The target, a segment of magnesium chelatase from Cyanophyceae, posed a problem of mixed chemistry. Its helices and loops placed aliphatic and aromatic side chains beside charged ones, so a binder had to cover nonpolar surface without stranding polar groups away from water. A nanobody was varied against this site, and each variant was compared with the best design so far, called the template. All structures and binding effects were computed rather than measured.

The target sequence was: MDNWIYEDTNETFIKDEEMQKRLMNLNPHSFRKIVSTLLEMNGRGYWETSEENLDRLRELYQEVENRIEGIE

The initial template was: QVQLQESGGGLVQAGGSLRLSCAVSGSISDINAMGWYRQAPGKQREFVASILSDGITLYRDSVKGRFTISRDNAKNTVYLQMNSLKPEDTAVYYCNALVLRGPRGSDRYDYWGQGTQVTVSS

The two are predicted to dock like this:
């Protein structure tokens, strides 16, 4: 399922909890891919954001990992 | 293995437009993010724009509203449409691909193009 998530500002996805819930429920593997990519881009210095946003991304990564492992 | 080839750079007057292209050898679906970075003489390379595999786009604040990143999966090509160009946009623009593989994305690979020069004259 291709999603229509389109973010033309740097931090809209991270701050939209309703979108996060929808995407995690619809396709948790794609959601994990999004979150892990954002974290890796930050780790390489390719993208900068606040520590608060990074903590949110780490939290989301743990949530989606738990959901994927719970399905198995 | 991913190889990247940029094109579309050149000389343009302030207020003008250019479209950069980044042709990818290999499948774009294997790539977690494609992006554009730029480096002006005497400055560090800086982020410009990125598009993730699911279509999420990210922009540097100074280019937001002027630049648009997009992807054509049929052509394995990522574009940067650059409008309302300013002299401070002058730089070499590089295409980058980020690939994460392995358990929990532990295998992390970057691929870079050779760069294309963009020069904006006043």
């Amino acid at each position: 399922m291709d999603n229509w998530i389109y973010e033309d500002t740097n931090e809209t996805f991270i701050k939209d909890e309703e979108m996060q819930k929808r995407l995690m429920n619809l396709n948790p593997h794609s959601f994990r891919k999004i979150v892990s990519t954002l974290l890796e881009m930050n780790g390489r210095g390719y993208w900068e954001t606040s520590e608060e946003n990074l903590d949110r991304l780490r939290e989301l990564y743990q949530e989606v990992e738990n959901r994927i492992e719970g399905i198995e | 293995q991913v190889q990247l080839q940029e094109s579309g750079g050149g000389l343009v007057q302030a207020g003008g437009s250019l479209r950069l292209s980044c042709a990818v050898s290999g499948s774009i679906s294997d790539i977690n993010a494609m992006g554009w970075y730029r480096q002006a003489p005497g400055k560090q390379r800086e982020f410009v724009a990125s598009i993730l595999s699911d279509g999420i786009t990210l922009y540097r604040d100074s280019v937001k509203g002027r630049f648009t990143i997009s992807r054509d999966n049929a052509k394995n090509t990522v574009y940067l449409q650059m409008n309302s160009l300013k002299p401070e946009d002058t730089a070499v623009y590089y295409c980058n691909a980020l690939v994460l593989r392995g358990p929990r994305g532990s295998d992390r690979y970057d691929y870079w193009g050779q760069g294309t020069q963009v020069t904006v004259s006043s």

The first variant was S53Y+R104F+D110I. Binder S53 had hydrogen-bonded to target K33, R104 had grazed target Y61 and E65, and D110 had formed a salt bridge with target R44 and a hydrogen bond with Y46. It underperformed in silico. No reliable pose emerged, and although losing the bond to Y46 may have contributed, the three effects could not be separated.

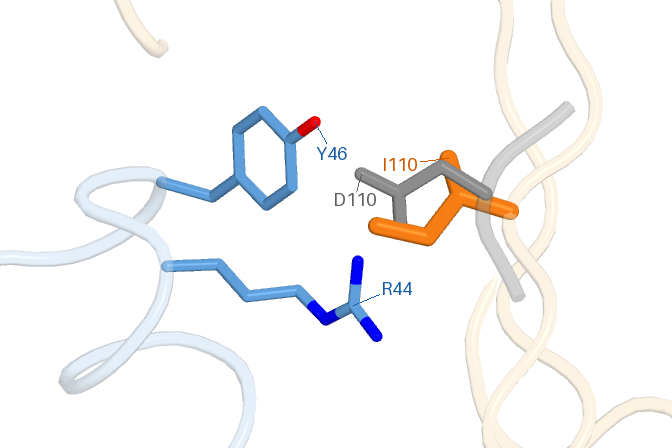
D110I is shown with the old side chain in gray, the new one in orange, and target R44 and Y46 in blue. Throughout, dashed lines are the polar contacts of just the one model drawn; the text counts only contacts that most of the models share.

In L52P+I56R, the original leucine had rested against target I34, T37 and L38, and the isoleucine against target F13 and I34. Predicted affinity fell, and the binding geometry was uncertain. Proline may have distorted CDR2, or arginine may have brought charge onto a nonpolar patch.

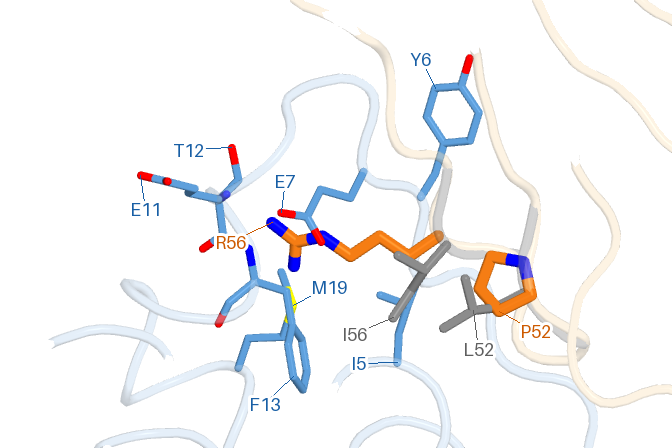
L52P+I56R is overlaid on the template's pose near target Y6, F13 and M19.

D54R+L98R+Y109L replaced an aspartate that touched target I34, a leucine lying against target E40 and R44, and a tyrosine that brushed R44. The result was a predicted loss, without a dependable pose. Repulsion between the new R98 and target R44 was one plausible cause.

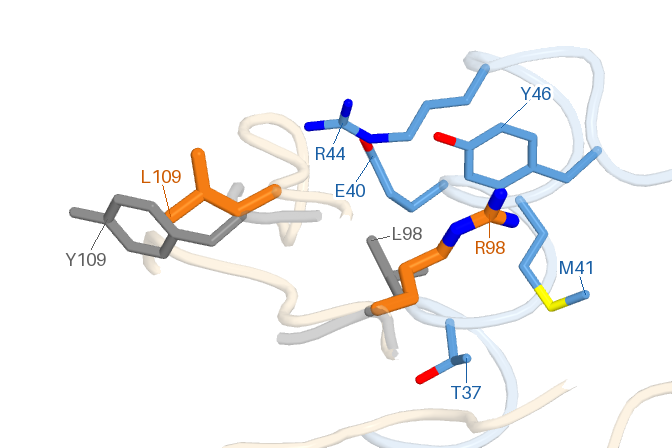
L98R and Y109L are superimposed on the template's pose beside target E40, M41 and R44.

S53L+R108K altered the serine bonded to target K33 and an arginine that paired with target E40 and bonded through its backbone to target R44. Predicted affinity was essentially unchanged. L53 found no stable partner, while K108 kept the salt bridge and binder K64 gained one with target D8, perhaps offsetting the lost hydrogen bonds. The template was retained.

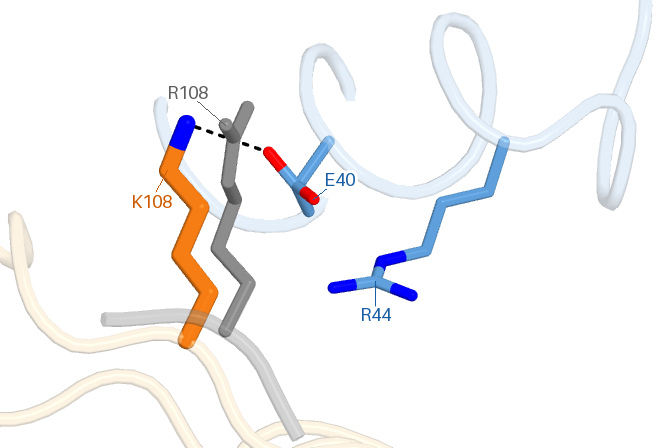
R108K is shown with target E40 and R44.

In I28T+D54E, the isoleucine had made no lasting contact, and the aspartate had touched target I34. This variant outperformed the template in silico and took its place. E54 kept the I34 contact and formed a salt bridge with target K33, while binder L58 reached target T9 and K64 paired with target D8. Because T28 remained outside the interface, the longer reach of glutamate was the likelier explanation, although it was not tested alone.

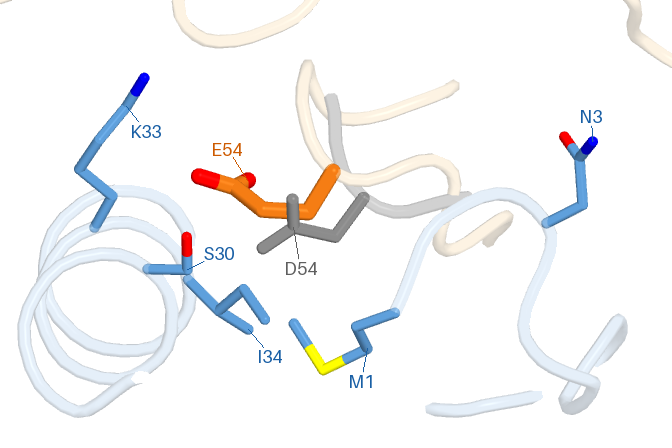
D54E is shown beside target S30, K33 and I34.

L52G+S53I+R104S changed the leucine on target I34, T37 and L38, the serine bonded to target K33, and an arginine now paired with target E69. The variant performed comparably in silico and was not adopted. The pose shifted, and G52 made no lasting contact, but I53 met target S30 and K33, and S104 formed a backbone hydrogen bond with target Y61. These contacts, with new hydrogen bonds to target K33 and Y46, may have compensated for the missing leucine and a broken E54 salt bridge.

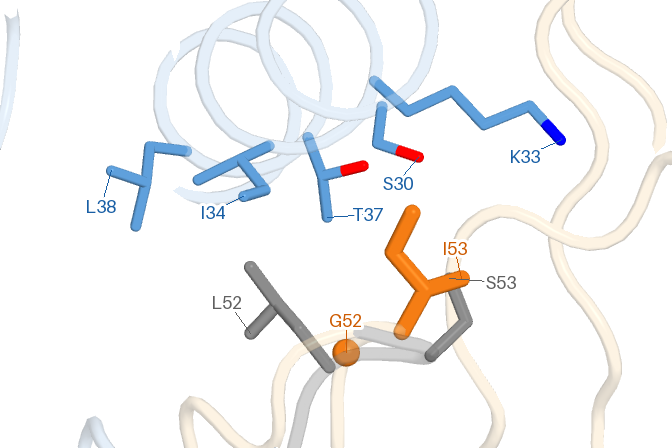
L52G and S53I are shown against target S30, K33, I34, T37 and L38.

Within CDR3, L98Q+L100I+Y109H replaced the leucine on target E40 and R44, the leucine on target S36 and E40, and the tyrosine skirting R44. Predicted affinity fell sharply. The complex could not be placed reliably, but a polar glutamine at position 98 may have weakened nonpolar packing.

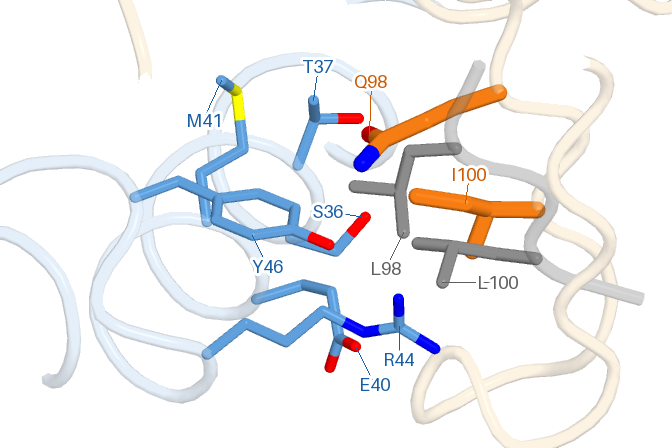
L98Q and L100I are shown near target S36, E40, M41 and R44.

L52V+L98K exchanged two leucines, one covering target I34, T37 and L38, the other target E40 and R44. It underperformed in silico and gave no trustworthy pose. Since even glycine had been tolerated at position 52 in another combination, suspicion fell on lysine. Every variant with a polar or charged residue at position 98 had fared worse.

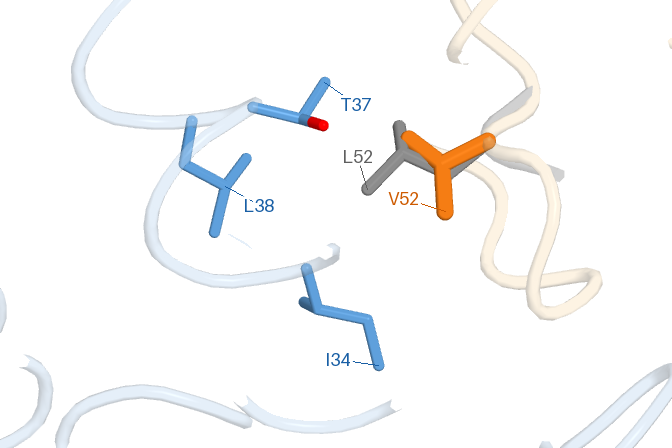
L52V is overlaid on the template's pose with target I34, T37 and L38.

In N32P+L100Y, the asparagine had hydrogen-bonded to target T37, and the leucine had contacted target S36 and E40. Neither a gain nor a loss was predicted, so the template stood. P32 still touched T37 while Y100 supplied a hydrogen bond to it, suggesting an even exchange. New bonds from binder D30 to target K33 and from binder T57 to target D8 brought no evident net benefit.

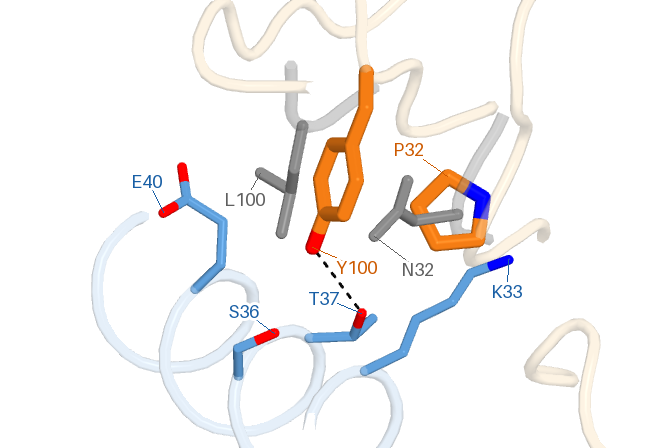
N32P+L100Y is shown around target S36, T37 and E40.

S50R+Y109W involved two residues with only marginal contacts, to target M41 and R44 respectively. A large predicted loss followed. With no credible pose, contacts could not explain it, though either larger side chain might have lacked room.

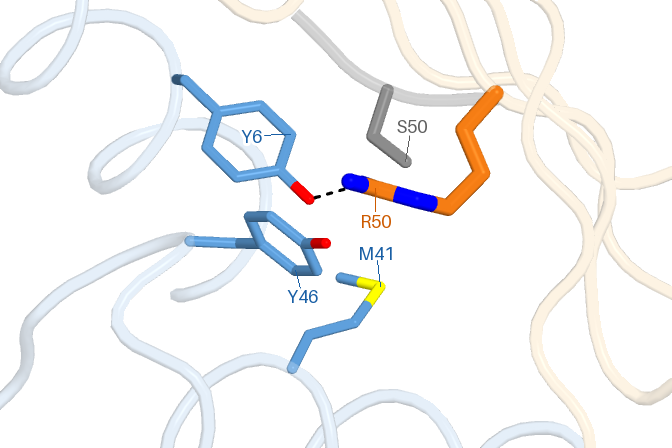
S50R is shown with target Y6, M41 and Y46.

N32I+I56G+Y59M replaced the asparagine bonded to target T37, an isoleucine now lying against target T9 and I34, and a tyrosine grazing target E7. The variant underperformed markedly in silico, and its placement was unresolved. Glycine, like arginine earlier, may have forfeited useful aliphatic packing at position 56.

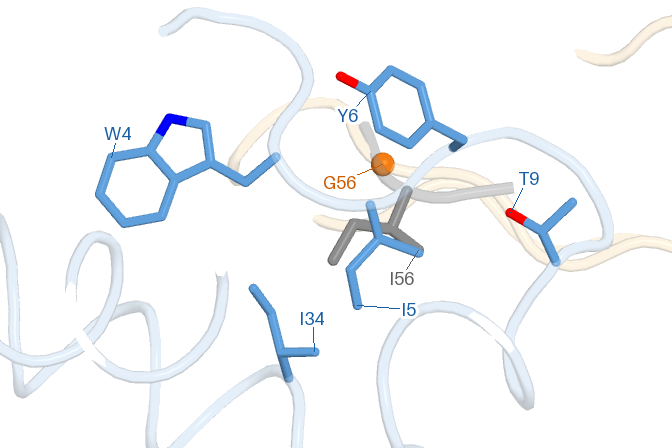
I56G is shown near target Y6, T9 and I34.

In L58Y+R108N, the leucine had nestled against target T9, L38 and M41, and the arginine had engaged target E40 and R44. Predicted affinity declined, with no well-defined complex. Tyrosine may have been too bulky for the leucine's niche, or asparagine too short to lie along E40.

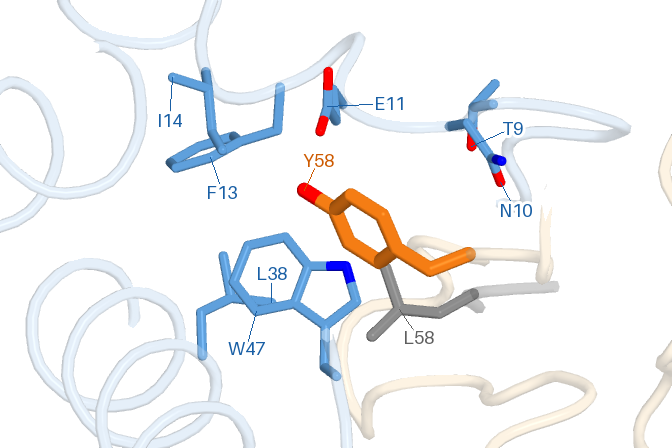
L58Y is shown among target T9, F13, L38 and W47.

L58E+L100Q changed the same leucine on target T9, L38 and M41, together with the one on target S36 and E40. The predicted loss was large. No pose was secure, but burying a carboxylate among nonpolar side chains would be expected to carry a heavy desolvation cost.

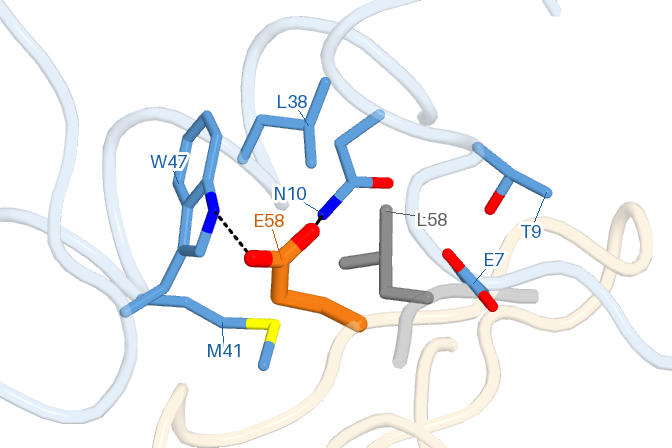
L58E is shown beside target T9, L38, M41 and W47.

D30N+S53L+R108Y replaced an aspartate without a steady partner, the serine bonded to target K33, and the arginine paired with target E40. Predicted affinity rose substantially, and this variant became the template. Y108 lay across target S36, T37 and E40, hydrogen-bonding to the first two and keeping the backbone bond to R44. L53 covered target K33 and I34, while N30 stayed unengaged. Binder E54 traded its salt bridge for contact with target L23 and a hydrogen bond to target S30. Since S53L had brought no gain alongside R108K, the broad tyrosine ring was a likely contributor, possibly in cooperation with L53.

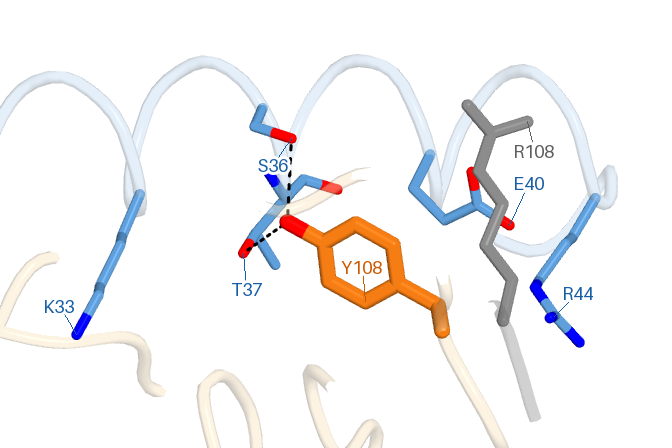
R108Y is shown against target S36, T37, E40 and R44.

Y108F+D110S removed the hydroxyl from the tyrosine bonded to target S36 and T37, and changed the aspartate bonded to target R44 and Y46. A predicted gain made this the new template. In a shifted pose, F108 rested on target E40, R44 and Y46, S110 kept the hydrogen bond to Y46, and binder L98 also reached that ring. Closer packing around Y46 apparently outweighed the lost polar bonds, although neither replacement was isolated.

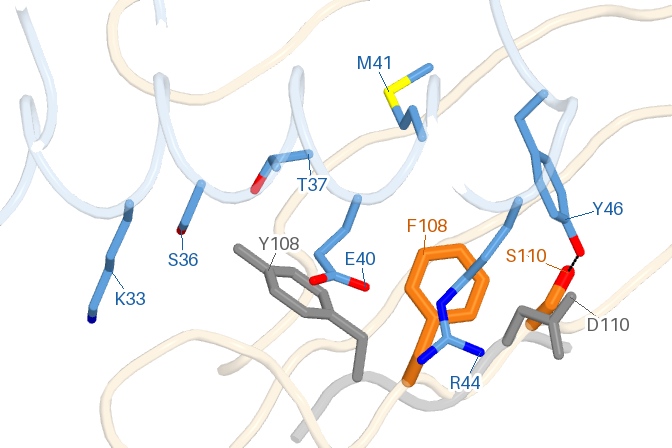
Y108F+D110S is shown with target T37, E40, R44 and Y46.

In L53Q+E54S+G105T, the leucine had covered target K33 and I34, the glutamate had contacted target L23, S30 and I34, and the glycine had skimmed target E40. Predicted affinity dropped steeply. The binder moved, leaving Q53 scarcely in reach of K33, S54 touching only I34, and T105 without a stable partner. Reduced coverage by CDR2 probably contributed, though losing glycine could also have strained CDR3.

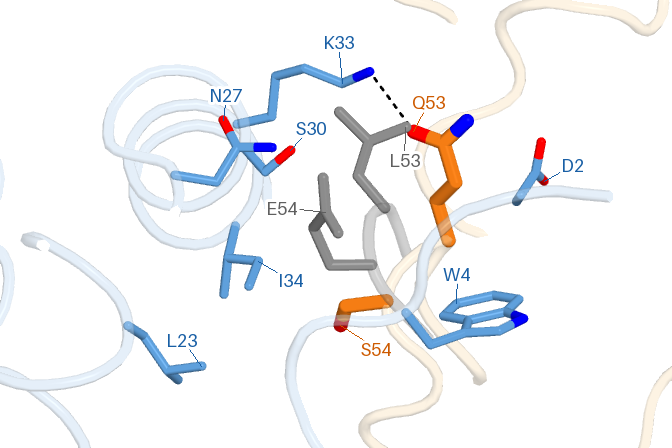
L53Q and E54S are shown near target L23, S30, K33 and I34.

The best design overall carried I28T+D30N+S53L+D54E+R108F+D110S. It far outperformed the starting nanobody in silico, and its interface was modelled with confidence.

Its sequence was: QVQLQESGGGLVQAGGSLRLSCAVSGSTSNINAMGWYRQAPGKQREFVASILLEGITLYRDSVKGRFTISRDNAKNTVYLQMNSLKPEDTAVYYCNALVLRGPRGSDFYSYWGQGTQVTVSS

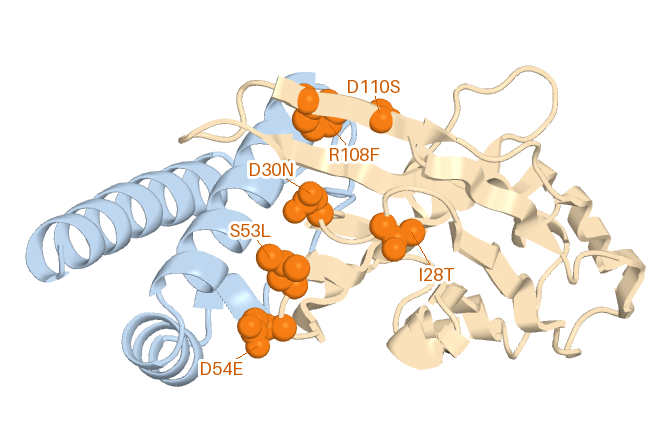
The final complex is shown with the target in pale blue, the binder in pale orange, and side chains that differ from the start as orange spheres.

Taken together, the predictions favored a binder that covered two patches with largely nonpolar side chains. On the first, formed by target F13, I34, T37, L38 and W47, they favored aliphatic residues at binder positions 53, 56 and 58, with glutamate at 54 reaching target L23 and S30. Binder L52 also lay there, although its loss could apparently be compensated. On the second, around target E40, M41, R44 and Y46, they favored leucine at 98, an aromatic ring at 108 and a small hydrogen-bonding residue at 110, supported by binder L100 and framework Y37 and W112. The salt bridges to target K33, E40 and R44 appeared dispensable when packing took their place. The predictions disfavored polar or charged residues at 98, arginine or glycine at 56, glutamate or tyrosine at 58, added bulk at 50 and 109, and glutamine at 53 paired with serine at 54, though each of these cautions rested on variants with several replacements.